# Shaping a nanobody against a DUF1844 domain-containing protein

The target, a DUF1844 domain-containing protein from Caldimicrobium sp.: MVFFVRARYYFSYAESLLKEVQSGTRPLTPSLALDIFSLGLKAIYALEVAKPEEQKPSLEELVQRVSASVSPGLKRLIFELKEELKGLSSEDIAQKQAIIIEKLSEYLMLIKEELKPIL

The starting binder, a nanobody of 119 residues: QVQLAETGGGLVQPGGARTLSCAASESIDSFMLMGWYRQAPGKPRELVAEIARNGETEYGDSLKGRFTISRDNAANTVNLQMNNLAPEDTALYYCNAEPDDLPDFDYYWGQGTQVTVSS

Co-folded model of the target and the binder:
């Protein structure tokens, strides 16, 4: 568990970004939604990898590796978010913003539960 | 492109001390994480120390108590103080930085600086 600092930092940054969106200080964009999702995956991935990879994992690799090791509820939400965020346009964000924020909030809450031993 | 430049390597006698410095082409506050890694011949690259933007630090298991990582915002460097050096510390030491460039695991690596502890 060499990457406790890395895992905590990724998660706290994801939380910070979502809080800015929820407070209205930062608009939700497709790229920001994906950033929050990816940071949550990186937090779990940092606990599973003994050292940083010399090559960066793709989002697909992150989803695959992380979803295999988490609770069934979080696994389901990871796949739902992956599909929801796939190819998301700015127009889609305007229509689905409340649902995406709610899913990201639940997602980070479940990520937090997975990280609880090191928080 | 971010550039990382390591300095401070060289030949040192057993029991000696060295400070490695990593200068970045951008403000070190623009990176979520910075750290030092090392690779001895025939061995995998391993964590020496990393430091998060919030100042939290983590060390490789074999290195605590002898090595100290720190940030120097005035010099814009991340430094590694190494004390009580032994032949097993002989390695190529790499600086690593992870920027705010989301969502990928983008890592910037320096070219490395050689530390050689002669017997």
């Amino acid at each position: 568990m060499v990457f406790f600092v890395r895992a905590r930092y990724y998660f706290s940054y994801a939380e910070s970004l979502l809080k800015e969106v929820q407070s209205g200080t930062r608009p939700l964009t497709p790229s920001l939604a994906l950033d929050i999702f990816s940071l949550g995956l990186k937090a779990i991935y940092a606990l599973e990898v003994a050292k940083p990879e010399e090559q960066k994992p793709s989002l697909e690799e992150l989803v695959q590796r992380v979803s295999a090791s988490v609770s069934p509820g979080l696994k389901r939400l990871i796949f739902e978010l992956k599909e929801e965020l796939k190819g998301l346009s700015s127009e889609d964000i305007a229509q689905k913003q409340a649902i995406i924020i709610e899913k990201l909030s639940e997602y980070l809450m479940l990520i937090k539960e997975e990280l609880k031993p090191i928080l | 492109q971010v550039q990382l430049a390591e300095t401070g390597g060289g030949l040192v006698q057993p029991g000696g001390a060295r400070t490695l410095s990593c200068a970045a082409s951008e403000s070190i506050d623009s990176f979520m994480l910075m750290g030092w890694y090392r690779q001895a011949p025939g061995k995998p690259r391993e964590l020496v120390a990393e430091i998060a933007r919030n100042g939290e630090t983590e060390y490789g298991d074999s290195l605590k108590g002898r090595f100290t990582i720190s940030r120097d915002n005035a010099a814009n460097t991340v430094n590694l103080q190494m004390n009580n050096l032994a032949p097993e510390d002989t390695a190529l030491y790499y600086c690593n930085a992870e920027p705010d460039d989301l969502p990928d695991f983008d890592y910037y690596w320096g070219q490395g600086t050689q530390v050689t502890v002669s017997s």

The site is largely helical. It includes the target's Val5, Arg6, Tyr9, Tyr10 and Tyr13 near the N-terminus, a stretch from Leu34 to Tyr45, and the region from Lys51 to Leu62. Residues are numbered sequentially along each chain, not by an antibody scheme.

Every structure and effect on binding here is a computed estimate, and none has been measured. Each trial is compared with the baseline, the best design up to that point.

## CDR2 and the target's N-terminus

The binder's Glu58 rests against target residues Val2 to Val5 and hydrogen bonds to the backbone of Phe4 and Val5. Is the Glu58Arg variant predicted to bind more strongly?

No, it appears to bind more weakly, and the baseline stays. The variant has no reliable modelled pose, so its contacts are unknown. A carboxylate can accept hydrogen bonds from backbone NH groups, which arginine's side chain cannot, and that may be the loss.

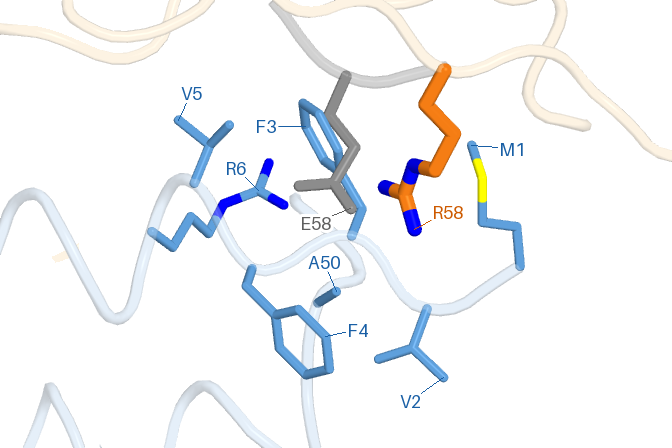
Glu58Arg beside target residues Met1 to Arg6, with the old side chain gray, the new one orange and the target's residues blue. Here and below, any dashes link polar atoms that lie close in one sampled model; the text goes by what most predictions agree on, which may be fewer bonds.

## The middle of CDR3

The binder's Leu102 lies against the target's Asp35 and Leu39. Does the Leu102Pro variant retain less predicted affinity than the baseline?

No, it holds more, and Pro102 is carried forward. Proline keeps both contacts, while the binder's Asn96 and Asp100 gain hydrogen bonds to the target's Arg6 and Tyr13, respectively. Its ring restricts the backbone and may steady the loop in a useful shape.

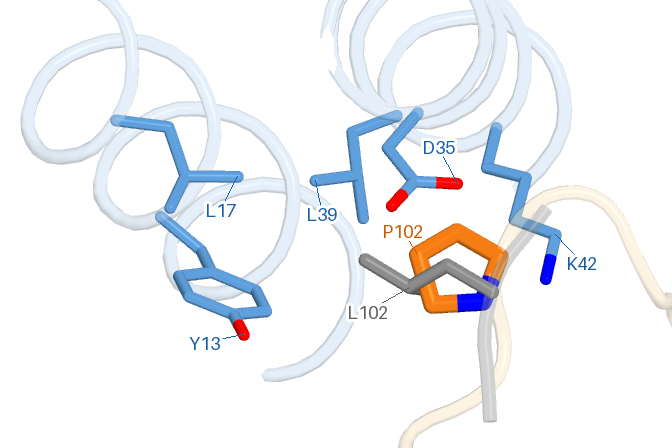
Leu102Pro with the target's Tyr13, Asp35, Leu39 and Lys42.

Next door, the binder's Pro103 sits on the target's Leu34. With Pro103Val, is the nanobody expected to hold on as well as before?

No, it holds on less well in the prediction, so Pro103 stays. Valine leaves Leu34 and only grazes the target's Asp35. Farther off, the binder's Met32 loses the target's Tyr13, and its Leu33 loses Tyr10, suggesting that the change disturbs how the whole nanobody sits.

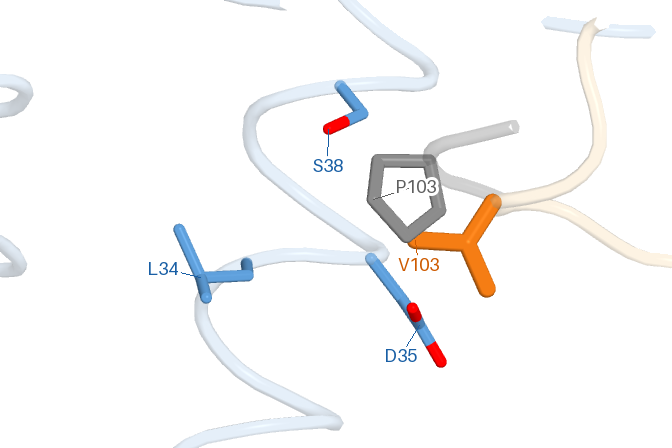
Pro103Val with the target's Leu34, Asp35 and Ser38.

## CDR1 and the target's tyrosines

In CDR1, the binder's Leu33 touches the target's Arg6 and Tyr10. Is Leu33Phe worth pursuing for binding?

Yes, it is predicted to bind better, and Phe33 joins the baseline. The ring keeps both contacts and also reaches the target's Val5 and Tyr9. A broad aromatic side chain probably fills the space beside these tyrosines more fully than leucine does.

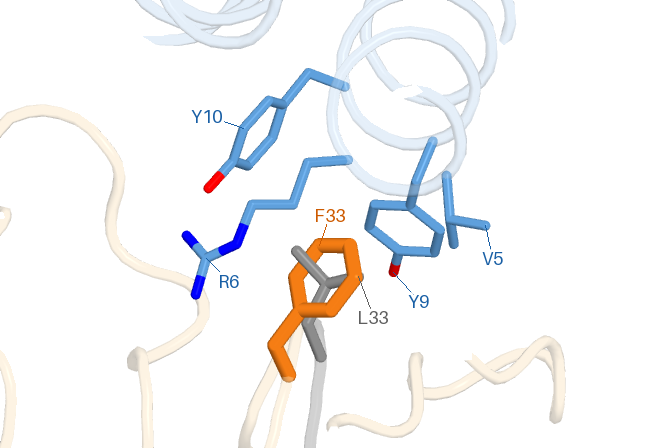
Leu33Phe with the target's Val5, Arg6, Tyr9 and Tyr10.

The binder's Met32 spans the target's Tyr9, Tyr10, Tyr13 and Leu39. Would Met32Leu be expected to raise or lower binding?

Neither; it would likely leave binding about the same, and Met32 remains. Leucine misses Leu39 but still meets all three tyrosines, which seems to be enough for a hydrophobic residue here.

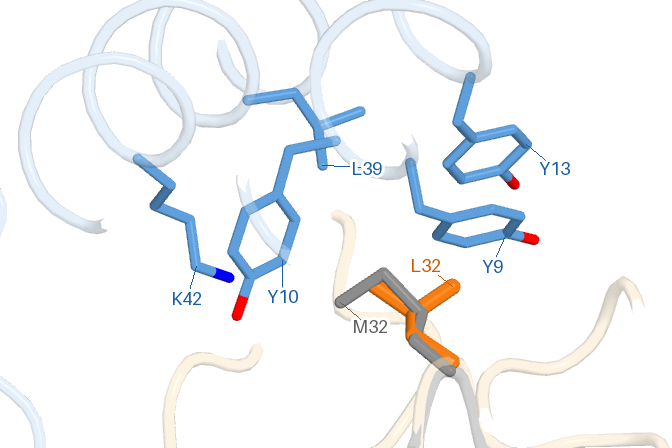
Met32Leu with the target's Tyr9, Tyr10, Tyr13, Leu39 and Lys42.

## CDR1 together with CDR3

Besides those Met32 contacts, the baseline has Pro102 on the target's Asp35 and Leu39, while Pro103 now touches Asp35 and makes a backbone hydrogen bond to the target's Lys56. Is the nanobody predicted to be a worse binder after Met32Ile, Pro102Ser and Pro103Leu together?

No, it appears to bind about the same, and none is kept. Ile32 retains the three target tyrosines. Ser102 trades packing for hydrogen bonds to the target's Lys42 and Lys56, and Leu103 reaches the target's Leu34, Ser38 and Leu59. Gains may offset losses, but the individual effects cannot be separated.

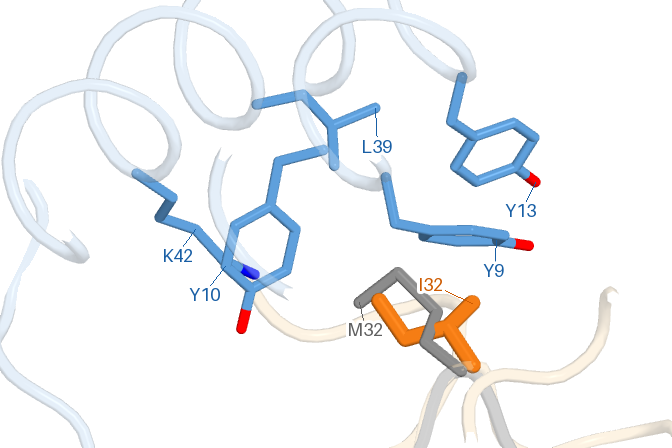
Met32Ile with the target's Tyr9, Tyr10, Tyr13, Leu39 and Lys42.

## CDR3 near the target's Leu34

The binder's Pro103 still contacts the target's Asp35 and Lys56. With Phe33 now in the baseline, is the Pro103Val variant predicted to bind more strongly?

Yes, it appears to, and Val103 is adopted. Valine settles on the target's Leu34 and keeps the backbone bond to Lys56. The binder's Asp101 and Pro102 add backbone hydrogen bonds to the target's Lys56 and Ser38, respectively.

The same mutation fared worse earlier, and the two backgrounds differ only at position 33. Phe33 may seat the nanobody in a way that lets the loop accommodate valine.

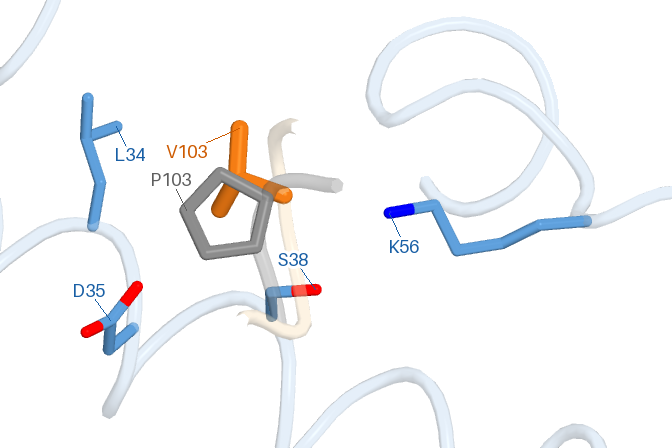
Pro103Val with the target's Leu34, Asp35, Ser38 and Lys56.

## CDR2 near the target's Val5

The binder's Thr57 only brushes the target's Val5. Does Thr57Ser leave less predicted affinity than the baseline has?

No, it retains about the same, and the baseline is unchanged. Serine makes the same faint contact, so threonine's extra methyl group probably does little at the interface.

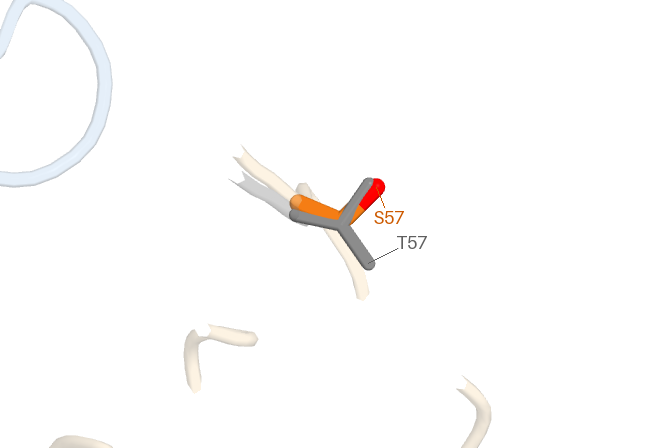
Thr57Ser, with no target residue close enough to be drawn.

## CDR3 near the target's Leu34 and Lys56

The binder's Val103 lies on the target's Leu34, with its backbone hydrogen bonded to Lys56. Is the Val103Thr variant expected to hold on as well as before?

No, its predicted hold is weaker, and Val103 stays. Threonine still touches Leu34, but the backbone bond to Lys56 disappears, as do the two recently gained by the binder's Asp101 and Pro102, although Pro102 finds one to the target's Lys42. Threonine has nearly valine's shape, so the likely cost is putting a polar hydroxyl beside a hydrophobic leucine.

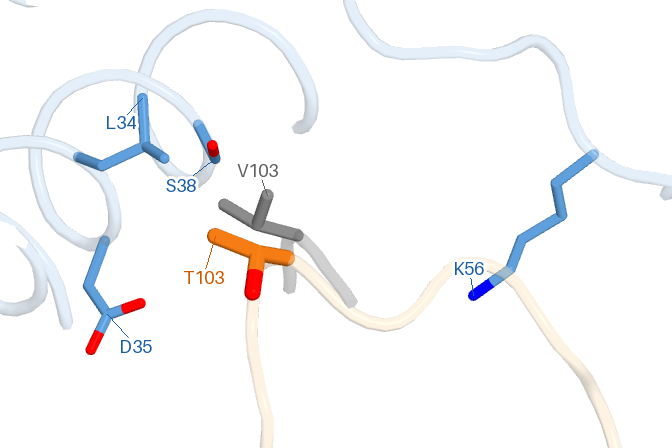
Val103Thr with the target's Leu34, Asp35, Ser38 and Lys56.

The binder's Asp106 touches the target's Gln55 and hydrogen bonds to the backbone of Lys56. Is Asp106Glu worth pursuing?

Not for binding, which is predicted to be about unchanged, so Asp106 is retained. The longer glutamate makes no lasting contact with the target. Aspartate's contacts therefore seem dispensable, or are offset as the binder's Tyr107 picks up the target's Pro52.

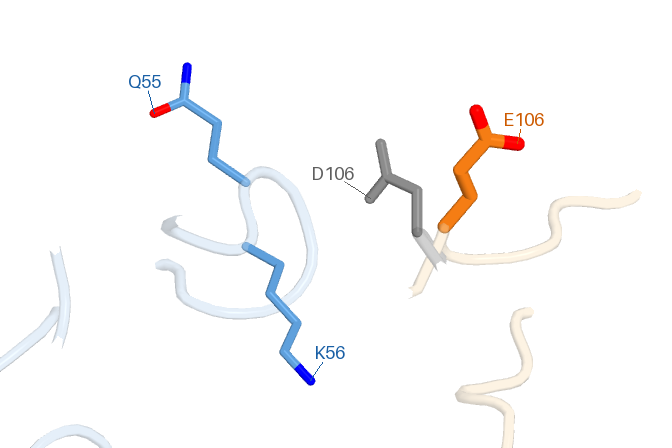
Asp106Glu with the target's Gln55 and Lys56.

## CDR2 beside the target's Tyr9

The binder's Asn54 leans on the target's Tyr9. Would Asn54Ile be expected to raise or lower binding?

Lower it, most likely, so the mutation is dropped. Isoleucine touches the same tyrosine, and the contacts do not explain the difference. Asparagine often suits tight turns that a branched side chain strains, which is one possibility.

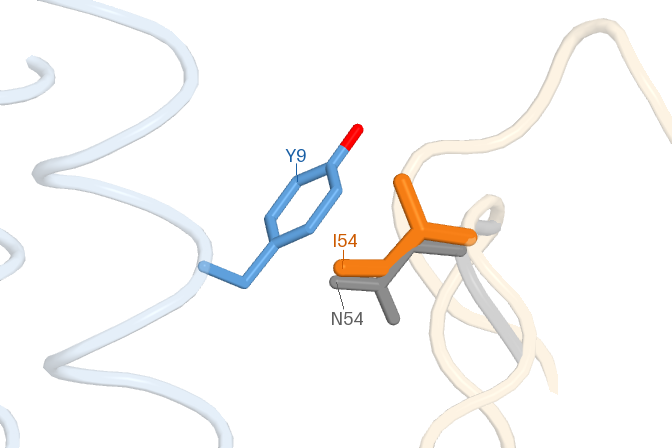
Asn54Ile with the target's Tyr9.

## Across CDR2 and CDR3

In the binder, Thr57 skims the target's Val5, Pro99 has no stable target contact, and Asp104 just reaches the target's Lys56. Is the nanobody predicted to be a worse binder after Thr57Ser, Pro99Lys and Asp104Glu?

No, it appears to bind better, and all three are carried forward. Ser57 and Lys99 make no new contacts, while the backbones of the binder's Glu104 and Asp101 hydrogen bond to the target's Lys42. Thr57Ser made little difference alone, which points toward a reshaped CDR3, but no single mutation can be credited. Glu104 bonds through its backbone, so this is no evidence of a salt bridge.

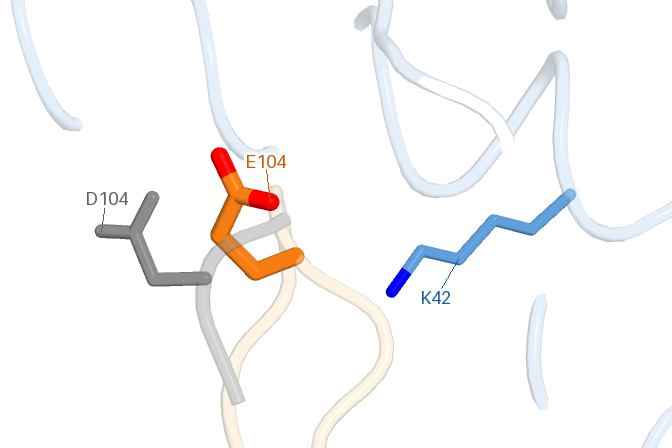
Asp104Glu with the target's Lys42, the old binder laid onto the new pose.

The binder's Ser57 is barely in reach of the target's Val5, Glu104 has its backbone bond to Lys42, and Phe105 nestles among the target's Lys42, Tyr45, Lys56, Pro57 and Leu62. Is a variant with Ser57Arg, Glu104Tyr and Phe105Asn predicted to bind more strongly?

No, it appears to bind far more weakly, and the baseline stands. Arg57 remains marginal, and Tyr104 loses the Lys42 bond and only grazes the target's Lys56. Asn105 hydrogen bonds to both lysines but gives up the ring's packing. That lost packing is a plausible cause, though this trial does not isolate it.

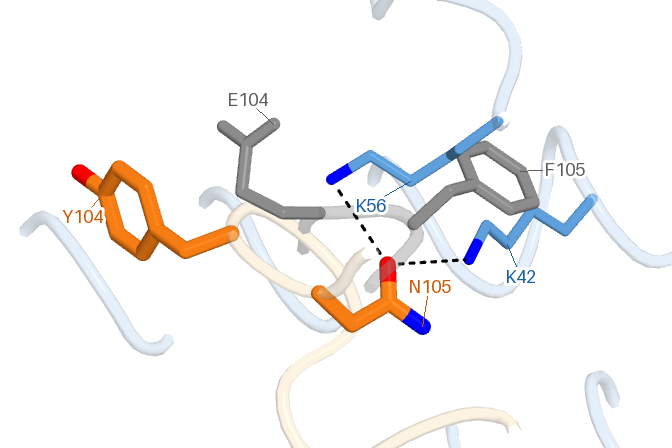
Phe105Asn and Glu104Tyr with the target's Lys42 and Lys56, the old binder laid onto the new pose.

## Around the target's Arg6 and Tyr9

The binder's Glu50 forms a salt bridge with the target's Arg6, Asn54 touches Tyr9, and Asn96 lightly contacts the target's Arg6 and Glu53. Does a variant with Glu50Arg, Asn54Val and Asn96His retain less predicted affinity?

Yes, far less, and none is adopted. Arg50 puts a positive charge close to the target's Arg6, Val54 loses Tyr9, and His96 only skims Glu53. Replacing attraction with repulsion is a likely contributor. A branched residue at position 54 has already fared worse alone, however, so the blame may be shared.

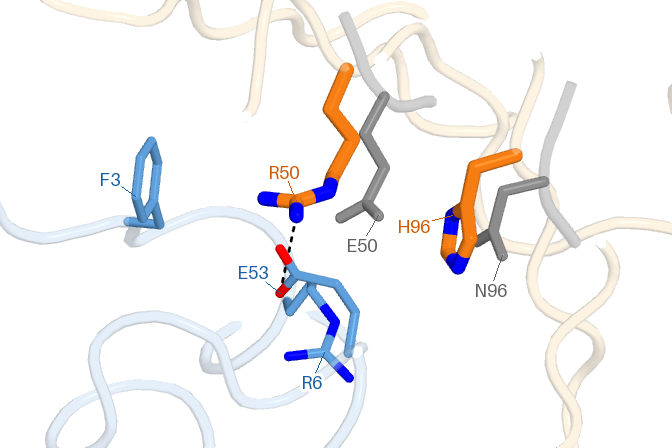
Glu50Arg and Asn96His with the target's Phe3, Arg6 and Glu53.

The binder's Phe33 now lies against the target's Arg6, Tyr9 and Tyr10. With Phe33Leu, which restores the starting residue, is the nanobody expected to hold on as well?

No, its predicted hold is much weaker, and Phe33 stays. Leucine keeps only Arg6, while the binder's Met32 loses the target's Tyr13 and its Ala52 loses Tyr9. Phenylalanine has now outdone leucine in two backgrounds, suggesting that the ring helps seat its neighbors on the tyrosines too.

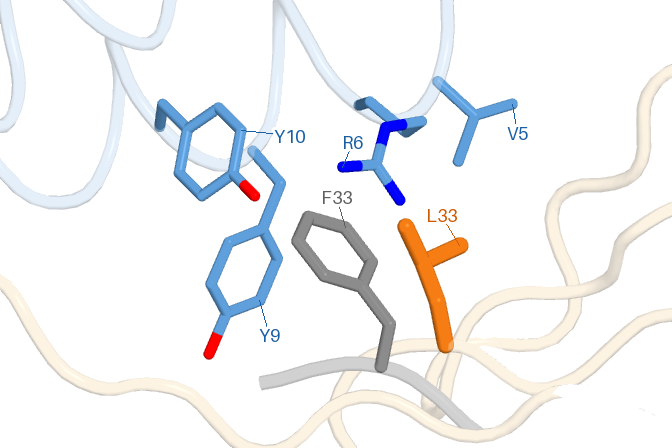
Phe33Leu with the target's Val5, Arg6, Tyr9 and Tyr10.

## CDR2 near the target's Arg8

The binder's Glu56 touches the target's Val5 and forms a salt bridge with Arg8. Is Glu56Asp worth pursuing?

Not for binding; the prediction is about the same, and Glu56 remains. The shorter aspartate keeps Val5 but loses the salt bridge. That pairing apparently adds little, perhaps because water competes for it.

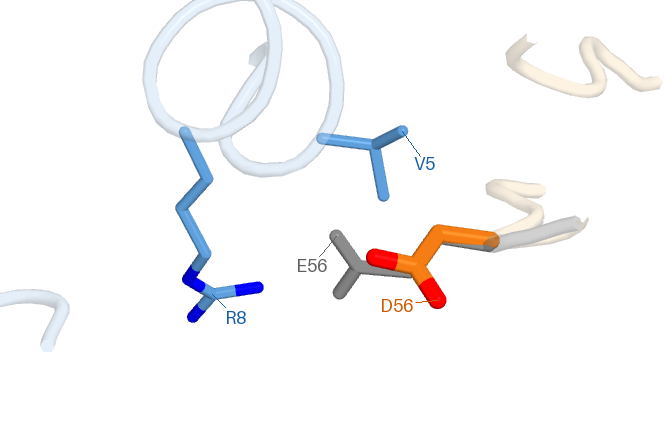
Glu56Asp with the target's Val5 and Arg8.

## CDR3 near the target's Tyr45

The binder's Phe105 is surrounded by the target's Lys42, Tyr45, Lys56, Pro57 and Leu62. Would Phe105Leu be expected to raise or lower binding?

Lower it, most likely by a large margin, so Phe105 is kept. Leucine makes only a glancing contact with Lys56, and the binder's Asp101 loses its backbone bond to Lys42. Since both leucine and asparagine lose the packing, this pocket seems to need the ring's size and flat shape as well as its hydrophobicity.

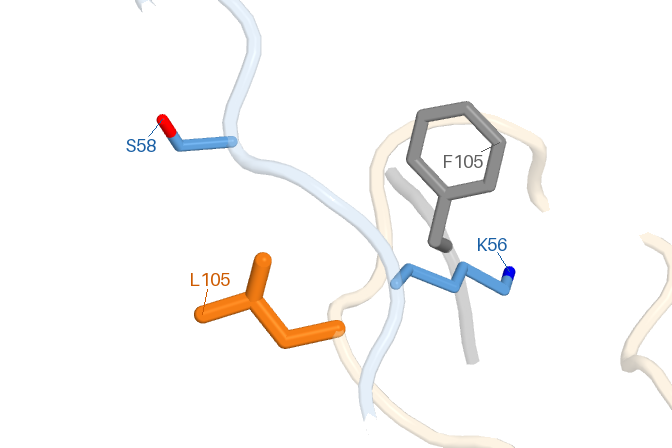
Phe105Leu with the target's Lys56 and Ser58, the old binder laid onto the new pose.

## CDR2 near the target's Met1

The binder's Tyr59 makes faint contact with the target's Met1. Is the nanobody predicted to be a worse binder after Tyr59Leu?

No, it appears to bind about the same, and the baseline is unchanged. Leucine has no persistent target contact, and a few contacts come and go elsewhere. This ring sits at the edge of the interface and probably has little to lose.

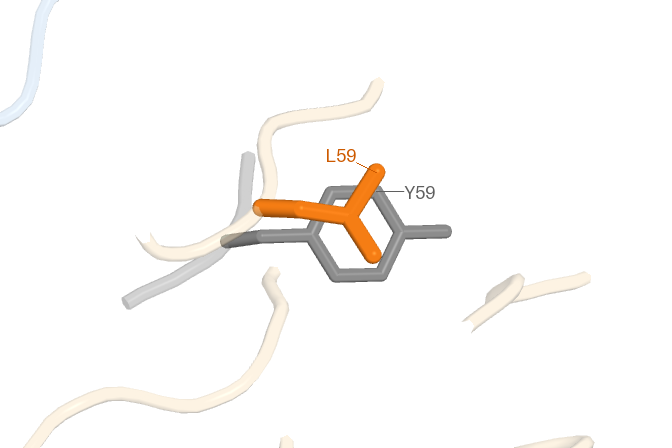
Tyr59Leu, with no target residue close enough to be drawn.

## What this target wants from a binder

The best design overall carries Leu33Phe, Thr57Ser, Pro99Lys, Leu102Pro, Pro103Val and Asp104Glu. It is predicted to bind far better than the starting nanobody, with a confidently modelled interface.

Its sequence: QVQLAETGGGLVQPGGARTLSCAASESIDSFMFMGWYRQAPGKPRELVAEIARNGESEYGDSLKGRFTISRDNAANTVNLQMNNLAPEDTALYYCNAEKDDPVEFDYYWGQGTQVTVSS

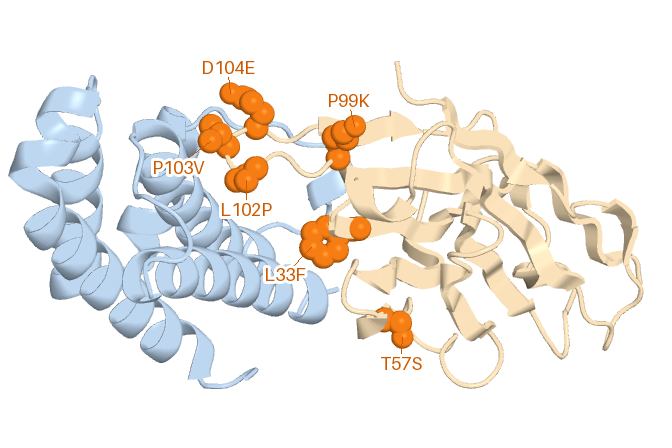
The whole final complex, with the target pale blue, the binder pale orange and the side chains that differ from the start as orange spheres.

The predictions favor two aromatic anchors on the binder: Phe33 against the target's Arg6, Tyr9 and Tyr10, and Phe105 among its Lys42, Tyr45, Lys56, Pro57 and Leu62. Binder position 32 covers the target's tyrosines and accepts methionine or leucine.

They also favor acidic binder residues near the target's N-terminus, with Glu58 bonding to the backbone and, on less direct evidence, Glu50 facing Arg6. In CDR3 they favor Pro102 and, with Phe33 present, a hydrophobic Val103 on the target's Leu34, in a loop whose backbone bonds to the target's Lys42. Binder positions 56, 57, 59 and 106 tolerate the single substitutions tried.

The changes the predictions argue against are shrinking either aromatic anchor, putting arginine at binder position 58 or probably 50, making position 103 polar, and replacing Asn54 with a branched hydrophobic residue. Since valine at 103 goes from harmful to helpful in the predictions after one change in CDR1, a loop mutation is best judged in the design that will carry it.